# A helical minibinder for a TfoX N-terminal domain protein

The starting design is a 72-residue minibinder that lays its first two helices, and the loop after the second, against a TfoX N-terminal domain-containing protein from Rhodospirillales. All structures and binding changes here come from a computational model, not from measurement.

Target sequence: MSKTLPSCVEETINLCLPLGEVRVKPMFGGHGLYFEDIMFALEAFGSIYLKADKKNEHLFVEAGSEPFTYEGKNKPIKMSYWLVPESAQEDPEEFIYWAELAIAASKRAHAKKKPKKRKL

Starting binder sequence: SRYRRELLRDLLDVGIRLFARDVQPGSAEEIRIAFLDFMDELILAASEVGEIDPNPPVDYDALYEEFLRSIQ

The two are predicted to dock like this:
Amino acid sequence: MSKTLPSCVEETINLCLPLGEVRVKPMFGGHGLYFEDIMFALEAFGSIYLKADKKNEHLFVEAGSEPFTYEGKNKPIKMSYWLVPESAQEDPEEFIYWAELAIAASKRAHAKKKPKKRKL
Amino acid sequence: SRYRRELLRDLLDVGIRLFARDVQPGSAEEIRIAFLDFMDELILAASEVGEIDPNPPVDYDALYEEFLRSIQ
């Protein structure tokens, strides 16, 4: 397999194999990771951030995680992608737990977009 | 509010700069679709954490023209 991806992206693809294929596209200045055509994770600066929402973000907070943030002209701009907990990076079963939470949140977010307009 | 409009403008500016750095080769239409998909996903991600409207009043044609000027 020909690749020039960051090692954390390749590792994430491998860790997610029990769930299925993860595809990668350039996104947000790094790499977006997609499951079943929905972006569930972001790679930025060699770190993996997982999709969160109102239902799961308390788990990320409890694990000591933080949302990915861009510097805006006036204020930091927070994104709904939260740093994967360090413990999950060393435990494949724990990684799958967090990945499934992210995939579920990504599906909920996409479902909210679809009902507004079919053709914009 | 002025705060929300400024935050949205900042987000759009960030998005244009990020997309311009890593824009992939393609037809004009493919690049336009990729830009719109990119910006839509960026807005969605910011709306779930901050006070960005998930359906902000953005003129996407004008935004794409801003992007095109930025890479000239």

Helix 1 of the binder follows the target from Tyr70 to Ile77. Helix 2 covers a hydrophobic patch formed by the target's Met27, Phe28, Met39, Met79 and Tyr81, while acidic binder residues pair with target lysines at the edge. Each variant is made from, and compared with, the running best, initially the starting design. Swaps always refer to binder residues.

## Helix 2 and the surrounding rim

Arg21→Lys changes a helix 1 residue that has no steady contact with the target. Under this swap, predicted binding is essentially unaffected, and the starting design stays. Lysine finds no lasting partner either, which probably explains the tie, although binder Glu41 gains a salt bridge to target Lys113.

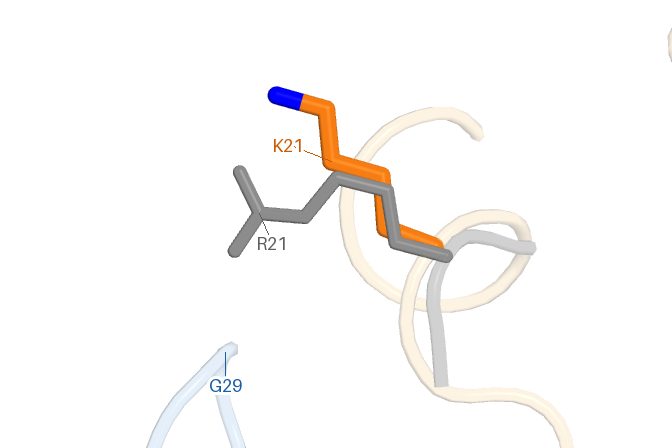
Arg21→Lys is shown with target Gly29, the old side chain in gray, the new one in orange and the target in blue. Here and below, any dashes link polar atoms that lie close in one sampled model; the text goes by what most predictions agree on, which may be fewer bonds.

Glu6→Asn, Leu44→Pro and Val49→Arg come together. Glu6 only grazes target Asn74, Leu44 rests on target Ala109 and Lys113, and Val49, in the loop, lies along target Lys78, Met79 and Ser80. With these swaps, predicted binding weakens. Asn6 and Pro44 hold no contact, Arg49 only hydrogen-bonds to the Lys78 backbone, and the binder shifts. Proline may distort helix 2, but its effect cannot be separated from the others.

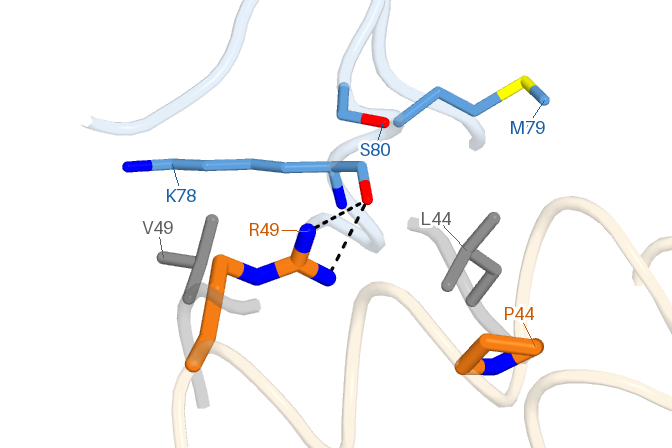
Val49→Arg and Leu44→Pro appear with target Lys78, Met79 and Ser80, the old binder laid onto the new pose.

Ala45→Tyr enlarges a helix 2 residue that sits against target Met79 and Tyr81 and hydrogen-bonds through its backbone to target Ser80. Set against the running best, the variant is inferior in predicted binding. Tyr45 keeps these contacts and reaches target Phe28 and Lys51, but binder Glu41 loses its packing on target Met27, Phe28 and Met39. The ring seems to crowd out its neighbor one helical turn away.

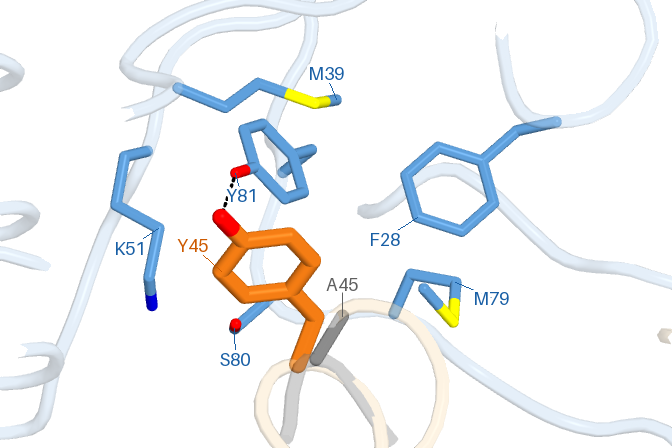
Ala45→Tyr is shown among target Phe28, Lys51, Met79, Ser80 and Tyr81.

Ala45→Asn puts a modest polar side chain at the same spot, beside target Met79, Ser80 and Tyr81. Relative to the running best, it is predicted to be neutral for binding, and it is not kept. Asn45 preserves alanine's contacts and adds hydrogen bonds to target Lys51, Ser80 and Tyr81, while binder Ala46 leaves Met79. The new bonds may only repay the cost of stripping water from the amide.

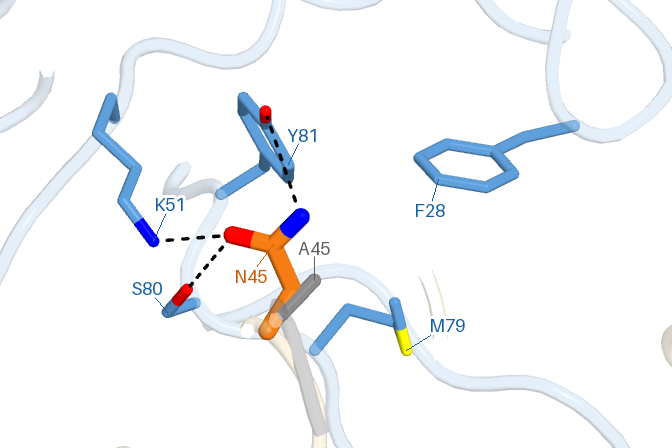
Ala45→Asn is shown with target Lys51, Met79, Ser80 and Tyr81.

The next variant combines Tyr3→Trp, Phe38→Ile and Ala46→Ile. On the target, Tyr3 touches Lys75, Phe38 covers Met27 and Phe28, and Ala46 meets Met79. Under these swaps, modelled binding is about the same, so none is carried forward. Trp3 only brushes Lys75, Ile38 keeps Met27 but not Phe28, and Ile46 moves to target Ile77. Gains and losses may cancel.

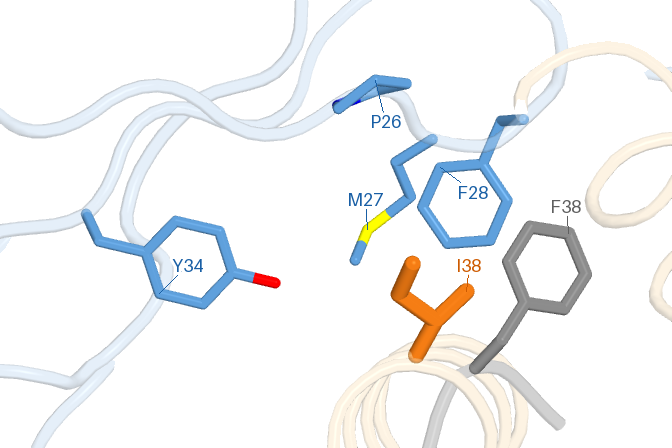
Phe38→Ile is shown with target Pro26, Met27, Phe28 and Tyr34.

Arg21→Gln removes the charge from the helix 1 arginine that lacks a steady target partner. With it, predicted binding holds steady, and arginine stays. Glutamine also makes no lasting contact. Together with the lysine result, this suggests that position 21 contributes little in this pose.

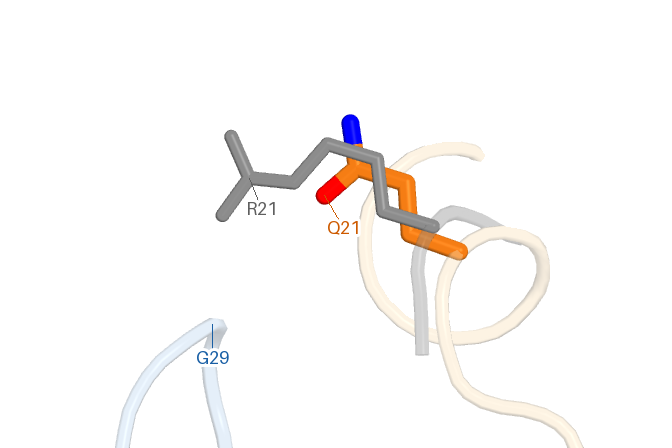
Arg21→Gln is shown with target Gly29.

Glu41→Gly removes a helix 2 side chain that lies across target Met27, Phe28 and Met39 and hydrogen-bonds to target Tyr81. Compared with the running best, its computed binding is inferior. Gly41 hardly reaches Phe28, and binder Ala45 comes off target Met79. Lost packing and the lost hydrogen bond are likely causes, and glycine may also loosen the helix.

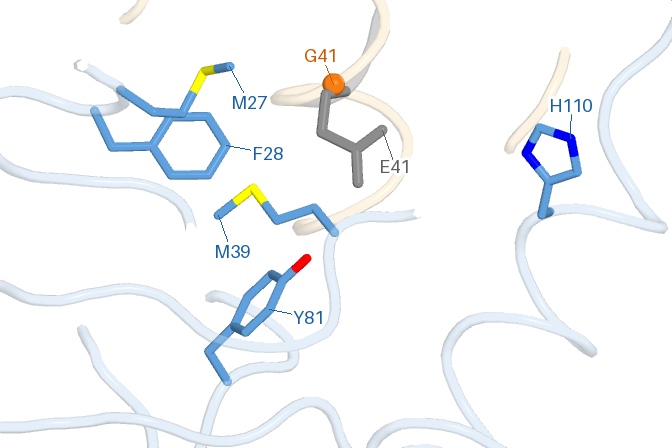
Glu41→Gly is shown with target Met27, Phe28, Met39, Tyr81 and His110.

Leu18→Asn, Phe38→Val and Glu41→Trp all change residues that touch target Phe28. Leu18, on helix 1, also contacts target Tyr70, and the other two share target Met27. The combination is predicted to be detrimental to binding. Asn18 loses Tyr70, while Val38 retains its partners. Trp41 keeps the hydrogen bond to target Tyr81 and reaches the target's Leu42, but leaves Phe28. Thinner hydrophobic cover over Phe28 and Tyr70 is a plausible cause.

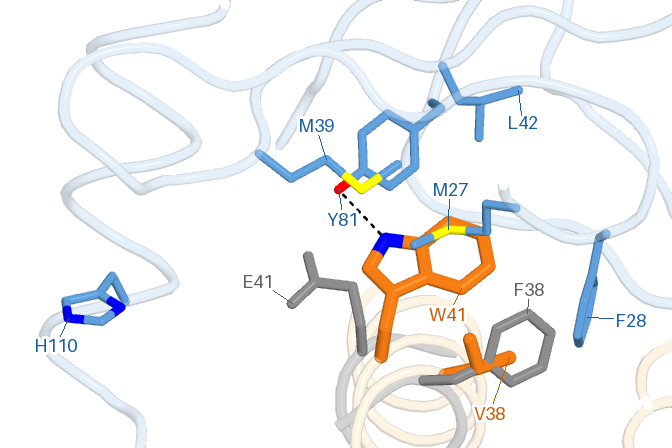
Glu41→Trp and Phe38→Val are shown with target Met27, Phe28, Met39, Leu42 and Tyr81.

Glu41→Tyr, Leu42→Tyr and Ala45→His place rings along one face of helix 2. Binder Leu42 bridges target Phe28 and Met79, while Glu41 and Ala45 both meet target Tyr81. Under these swaps, predicted binding is worse. The model cannot place the binder reliably, so no new contacts can be described. This much bulk may not fit a face that lies so close to the target.

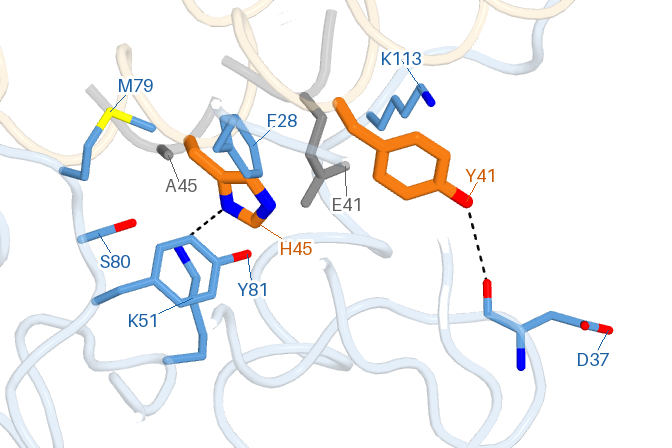
Ala45→His and Glu41→Tyr are shown with target Phe28, Lys51, Met79, Ser80 and Tyr81.

## Both helices along the target's Tyr70 to Met79 stretch

Asp10→Glu, Leu11→Ile and Leu42→Phe span both helices. Asp10 leans on target Lys73 and hydrogen-bonds to target Asn74, Leu11 touches target Ile77, and Leu42 meets target Phe28 and Met79. With these swaps, predicted binding improves, and the variant becomes the running best. Glu10 bonds to the backbone of Lys73 and Asn74 and reaches target Gly72 and Ile77. Ile11 stays on Ile77, and Phe42 adds target Tyr70. Broader packing may outweigh binder Glu41's lost bond to target Tyr81, though no single swap can be credited.

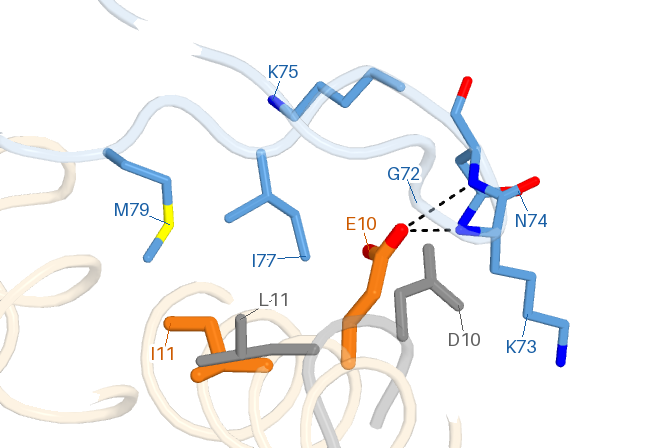
Asp10→Glu and Leu11→Ile are shown with target Gly72, Lys73, Asn74 and Ile77.

Ile11→Tyr, Leu18→Phe and Phe42→Trp each add bulk. On the target, Ile11 currently touches Ile77, Leu18 touches Tyr70, and Phe42 sits among Phe28, Tyr70 and Met79. Set against the running best, the variant is far inferior in predicted binding. The new rings keep these partners, and Phe18 adds target Phe28 and Gly29. However, binder Glu10 loses target Gly72 and Ile77, and binder Glu41 loses Phe28. Overfilling may push neighbors away, though the contacts do not fully explain so large a drop.

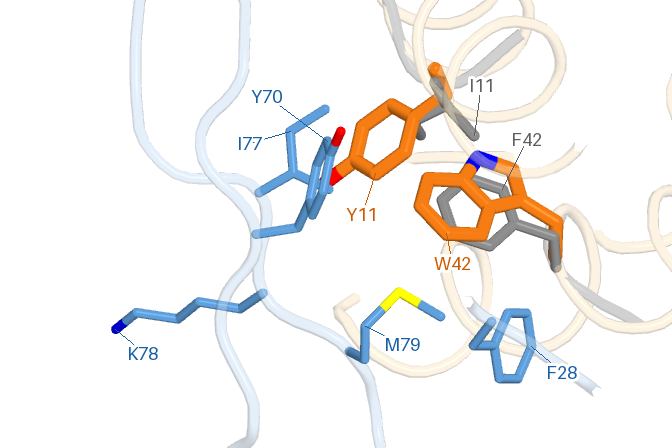
Phe42→Trp and Ile11→Tyr are shown with target Phe28, Tyr70, Ile77 and Met79.

Glu41→Asp, Phe42→Gln and Leu44→Glu make helix 2 more polar. Glu41 and Phe42 cover the patch around target Phe28, with Glu41 now bonded to target His110, and Leu44 lies on target Ala109, His110 and Lys113. The set is expected to be strongly detrimental to binding. The binder adopts a different pose, in which Asp41 pairs with target Lys25, Gln42 bonds to the backbone of target Pro26, and Glu44 pairs with Lys113. These polar links apparently cannot replace the hydrophobic packing.

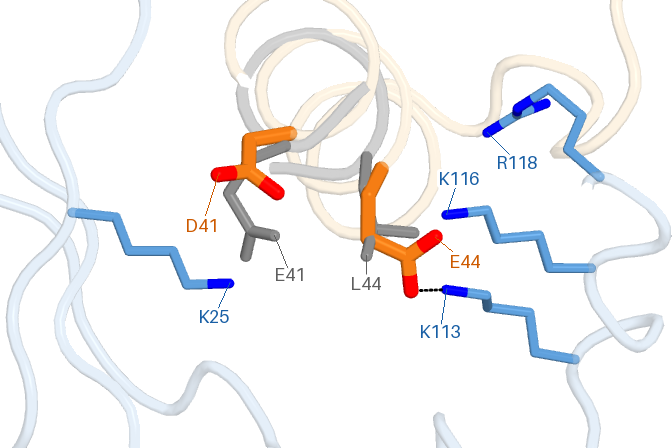
Glu41→Asp and Leu44→Glu appear with target Lys25, Lys113, Lys116 and Arg118, the old binder laid onto the new pose.

Ile11→Leu, Leu18→Ile and Ala46→Leu reshape aliphatic residues. Ile11 contacts target Ile77, Leu18 contacts target Tyr70, and Ala46 skims target Ile77 through Met79. Under these swaps, modelled binding is worse. Leu11 and Ile18 keep the same partners, and Leu46 gains no firm contact. Binder Glu10 loses target Gly72 and Ile77, and binder Glu41 loses its bond to target His110. A subtle change in seating may be responsible.

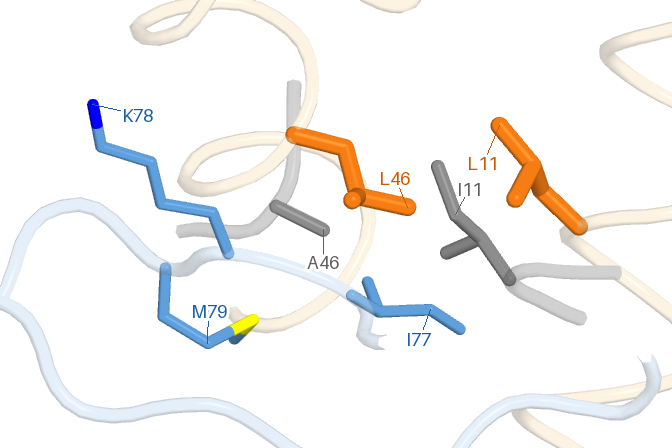
Ala46→Leu and Ile11→Leu are shown with target Ile77, Lys78 and Met79.

Phe42→Arg, on its own, replaces the ring that sits among target Phe28, Tyr70 and Met79. With it, predicted binding weakens sharply, and no dependable pose emerges. The likely reason is the cost of burying a charge in a hydrophobic site, perhaps made worse by the target's nearby lysines.

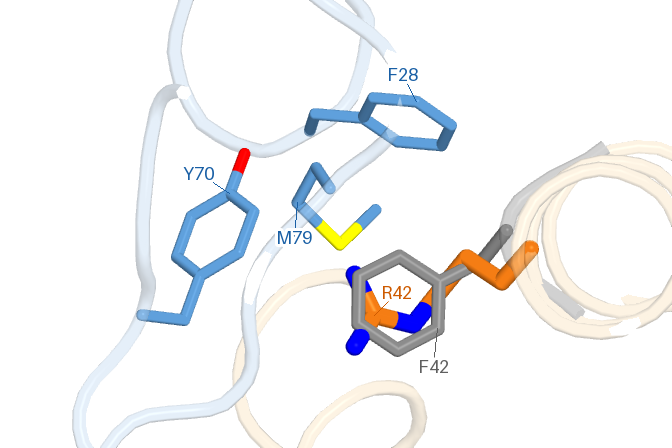
Phe42→Arg is laid onto the earlier design's pose, with target Phe28, Tyr70 and Met79.

Glu10→Tyr replaces the acid that lies against target Gly72, Lys73 and Ile77 and bonds to the backbone of target Lys73 and Asn74. Compared with the running best, its computed binding is far inferior. Here too the binder's placement is uncertain. A carboxylate readily accepts hydrogen bonds from a loop's backbone amides, and a bulky, neutral phenol probably cannot fill that role here.

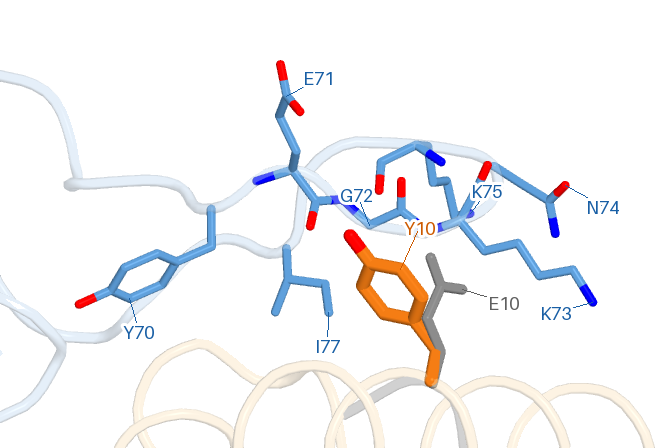
Glu10→Tyr is laid onto the earlier design's pose, with target Tyr70 through Lys75 and Ile77.

Glu10→Asp and Phe42→Leu restore the starting residues facing the target's Lys73 loop and Phe28 patch. They come with Val49→Thr, where valine lies along target Lys78 to Ser80. Relative to the running best, the set is predicted to be beneficial for binding, and it is carried forward. Asp10 and Leu42 resume their original contacts, and Thr49 touches only Lys78. Binder Glu48 gains target Asp53 and Lys54, while binder Glu41 loses target Met39 but pairs with target Lys113. Threonine may let the loop settle differently, though its effect is not isolated.

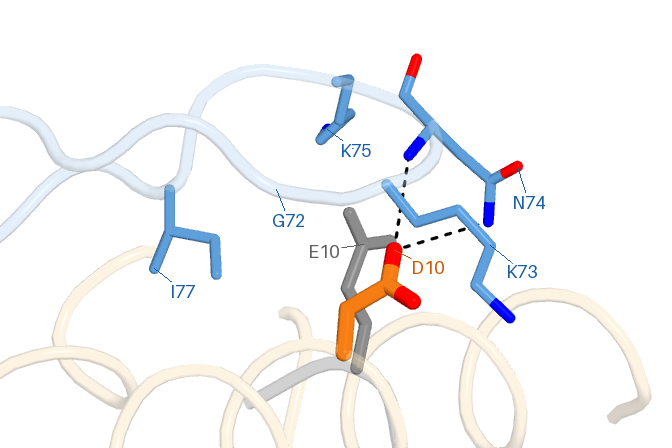
Glu10→Asp is shown with target Gly72, Lys73, Asn74, Lys75 and Ile77.

## The target's lysine-rich tail and Phe28 loop

Leu36→Glu, Leu42→Phe and Asn55→Glu come together. The Leu36 backbone bonds to target Lys116, Leu42 bridges target Phe28 and Met79, and Asn55, in the loop, bonds to the backbone of target Lys112 and Lys114. Under these swaps, predicted binding is far worse. The binder shifts, and the new glutamates merely graze Lys116 and Lys114. Phe42 trades Phe28 for target Tyr70 and Ile77, and binder Ile11 comes off Ile77. Since Phe42 belongs to an earlier running best, the cause may lie in the lost hydrogen bonds to the tail, or in the combination.

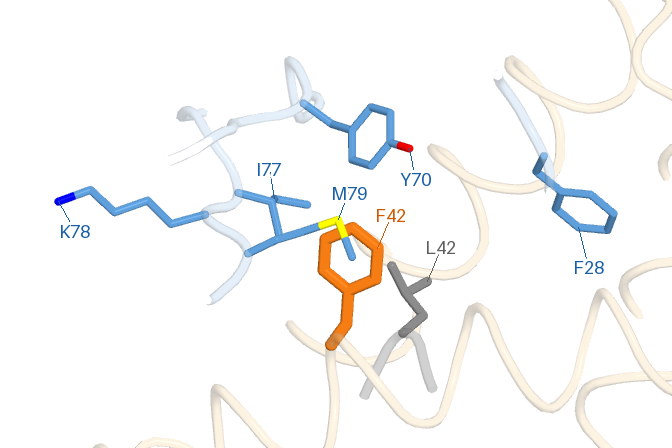
Leu42→Phe is shown with target Phe28, Tyr70, Ile77, Lys78 and Met79.

Phe38→Tyr adds a hydroxyl to the helix 2 ring that covers target Met27 and Phe28. With it, predicted binding improves, and the variant becomes the running best. Tyr38 keeps the packing and hydrogen-bonds to the Phe28 backbone. Binder Asp22 also bonds to that backbone and settles against target Pro26 and Met27, while binder Gln24 leaves Pro26. The hydroxyl probably helps by satisfying a backbone group without giving up hydrophobic cover.

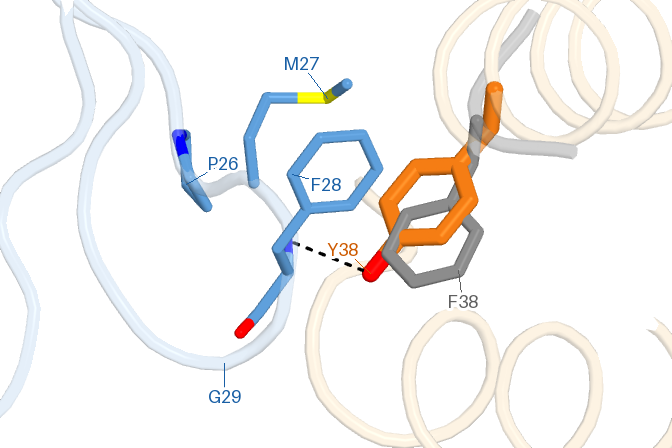
Phe38→Tyr is shown with target Pro26, Met27, Phe28 and Gly29.

## The whole interface

The Phe38→Tyr variant is the best design overall. It differs from the start by Leu11→Ile, Phe38→Tyr and Val49→Thr. Its predicted binding is far better than the starting design's, and its interface is modelled with confidence.

Final binder sequence: SRYRRELLRDILDVGIRLFARDVQPGSAEEIRIAFLDYMDELILAASETGEIDPNPPVDYDALYEEFLRSIQ

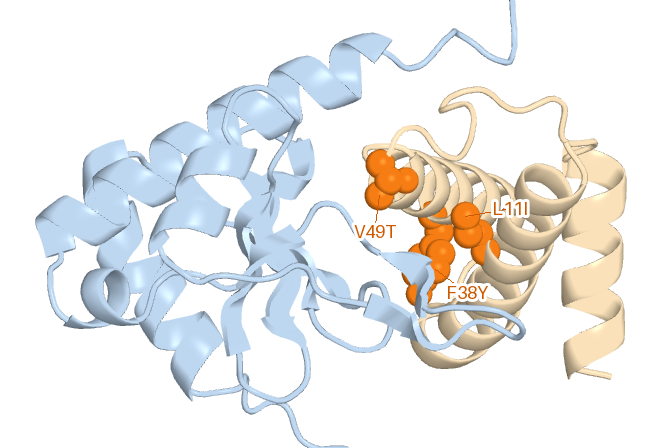
The final complex shows the target in pale blue and the binder in pale orange, with side chains that differ from the start as orange spheres.

The predictions favor a snug hydrophobic center. Binder Ile11, Val14, Leu18 and Leu42 cover target Ile77, Tyr70, Phe28 and Met79, and binder Leu44 rests on target Ala109 and Lys113. Position 42 takes leucine or, in some combinations, phenylalanine. Position 41 suits glutamate, which is long enough to pack across the patch, and position 45 suits something compact, such as alanine or asparagine. Tyrosine at 38, which both packs and bonds to the target's backbone, is the only gain traced to a single swap.

Around that center, the predictions favor aspartate or glutamate at 10 for the target's Lys73 loop. The best design also has threonine at 49, asparagine at 55 holding the backbone of the target's tail, and acids at 13, 40, 48 and 51 paired with target lysines. Position 21 tolerates both alternatives tried.

The predictions disfavor arginine at 42, glycine at 41, and tyrosine at 10 or 45. They also disfavor combinations that crowd several large rings into the center, turn its hydrophobic residues polar, put proline in helix 2, or place glutamates at 36 and 55 at the expense of hydrogen bonds to the target's tail.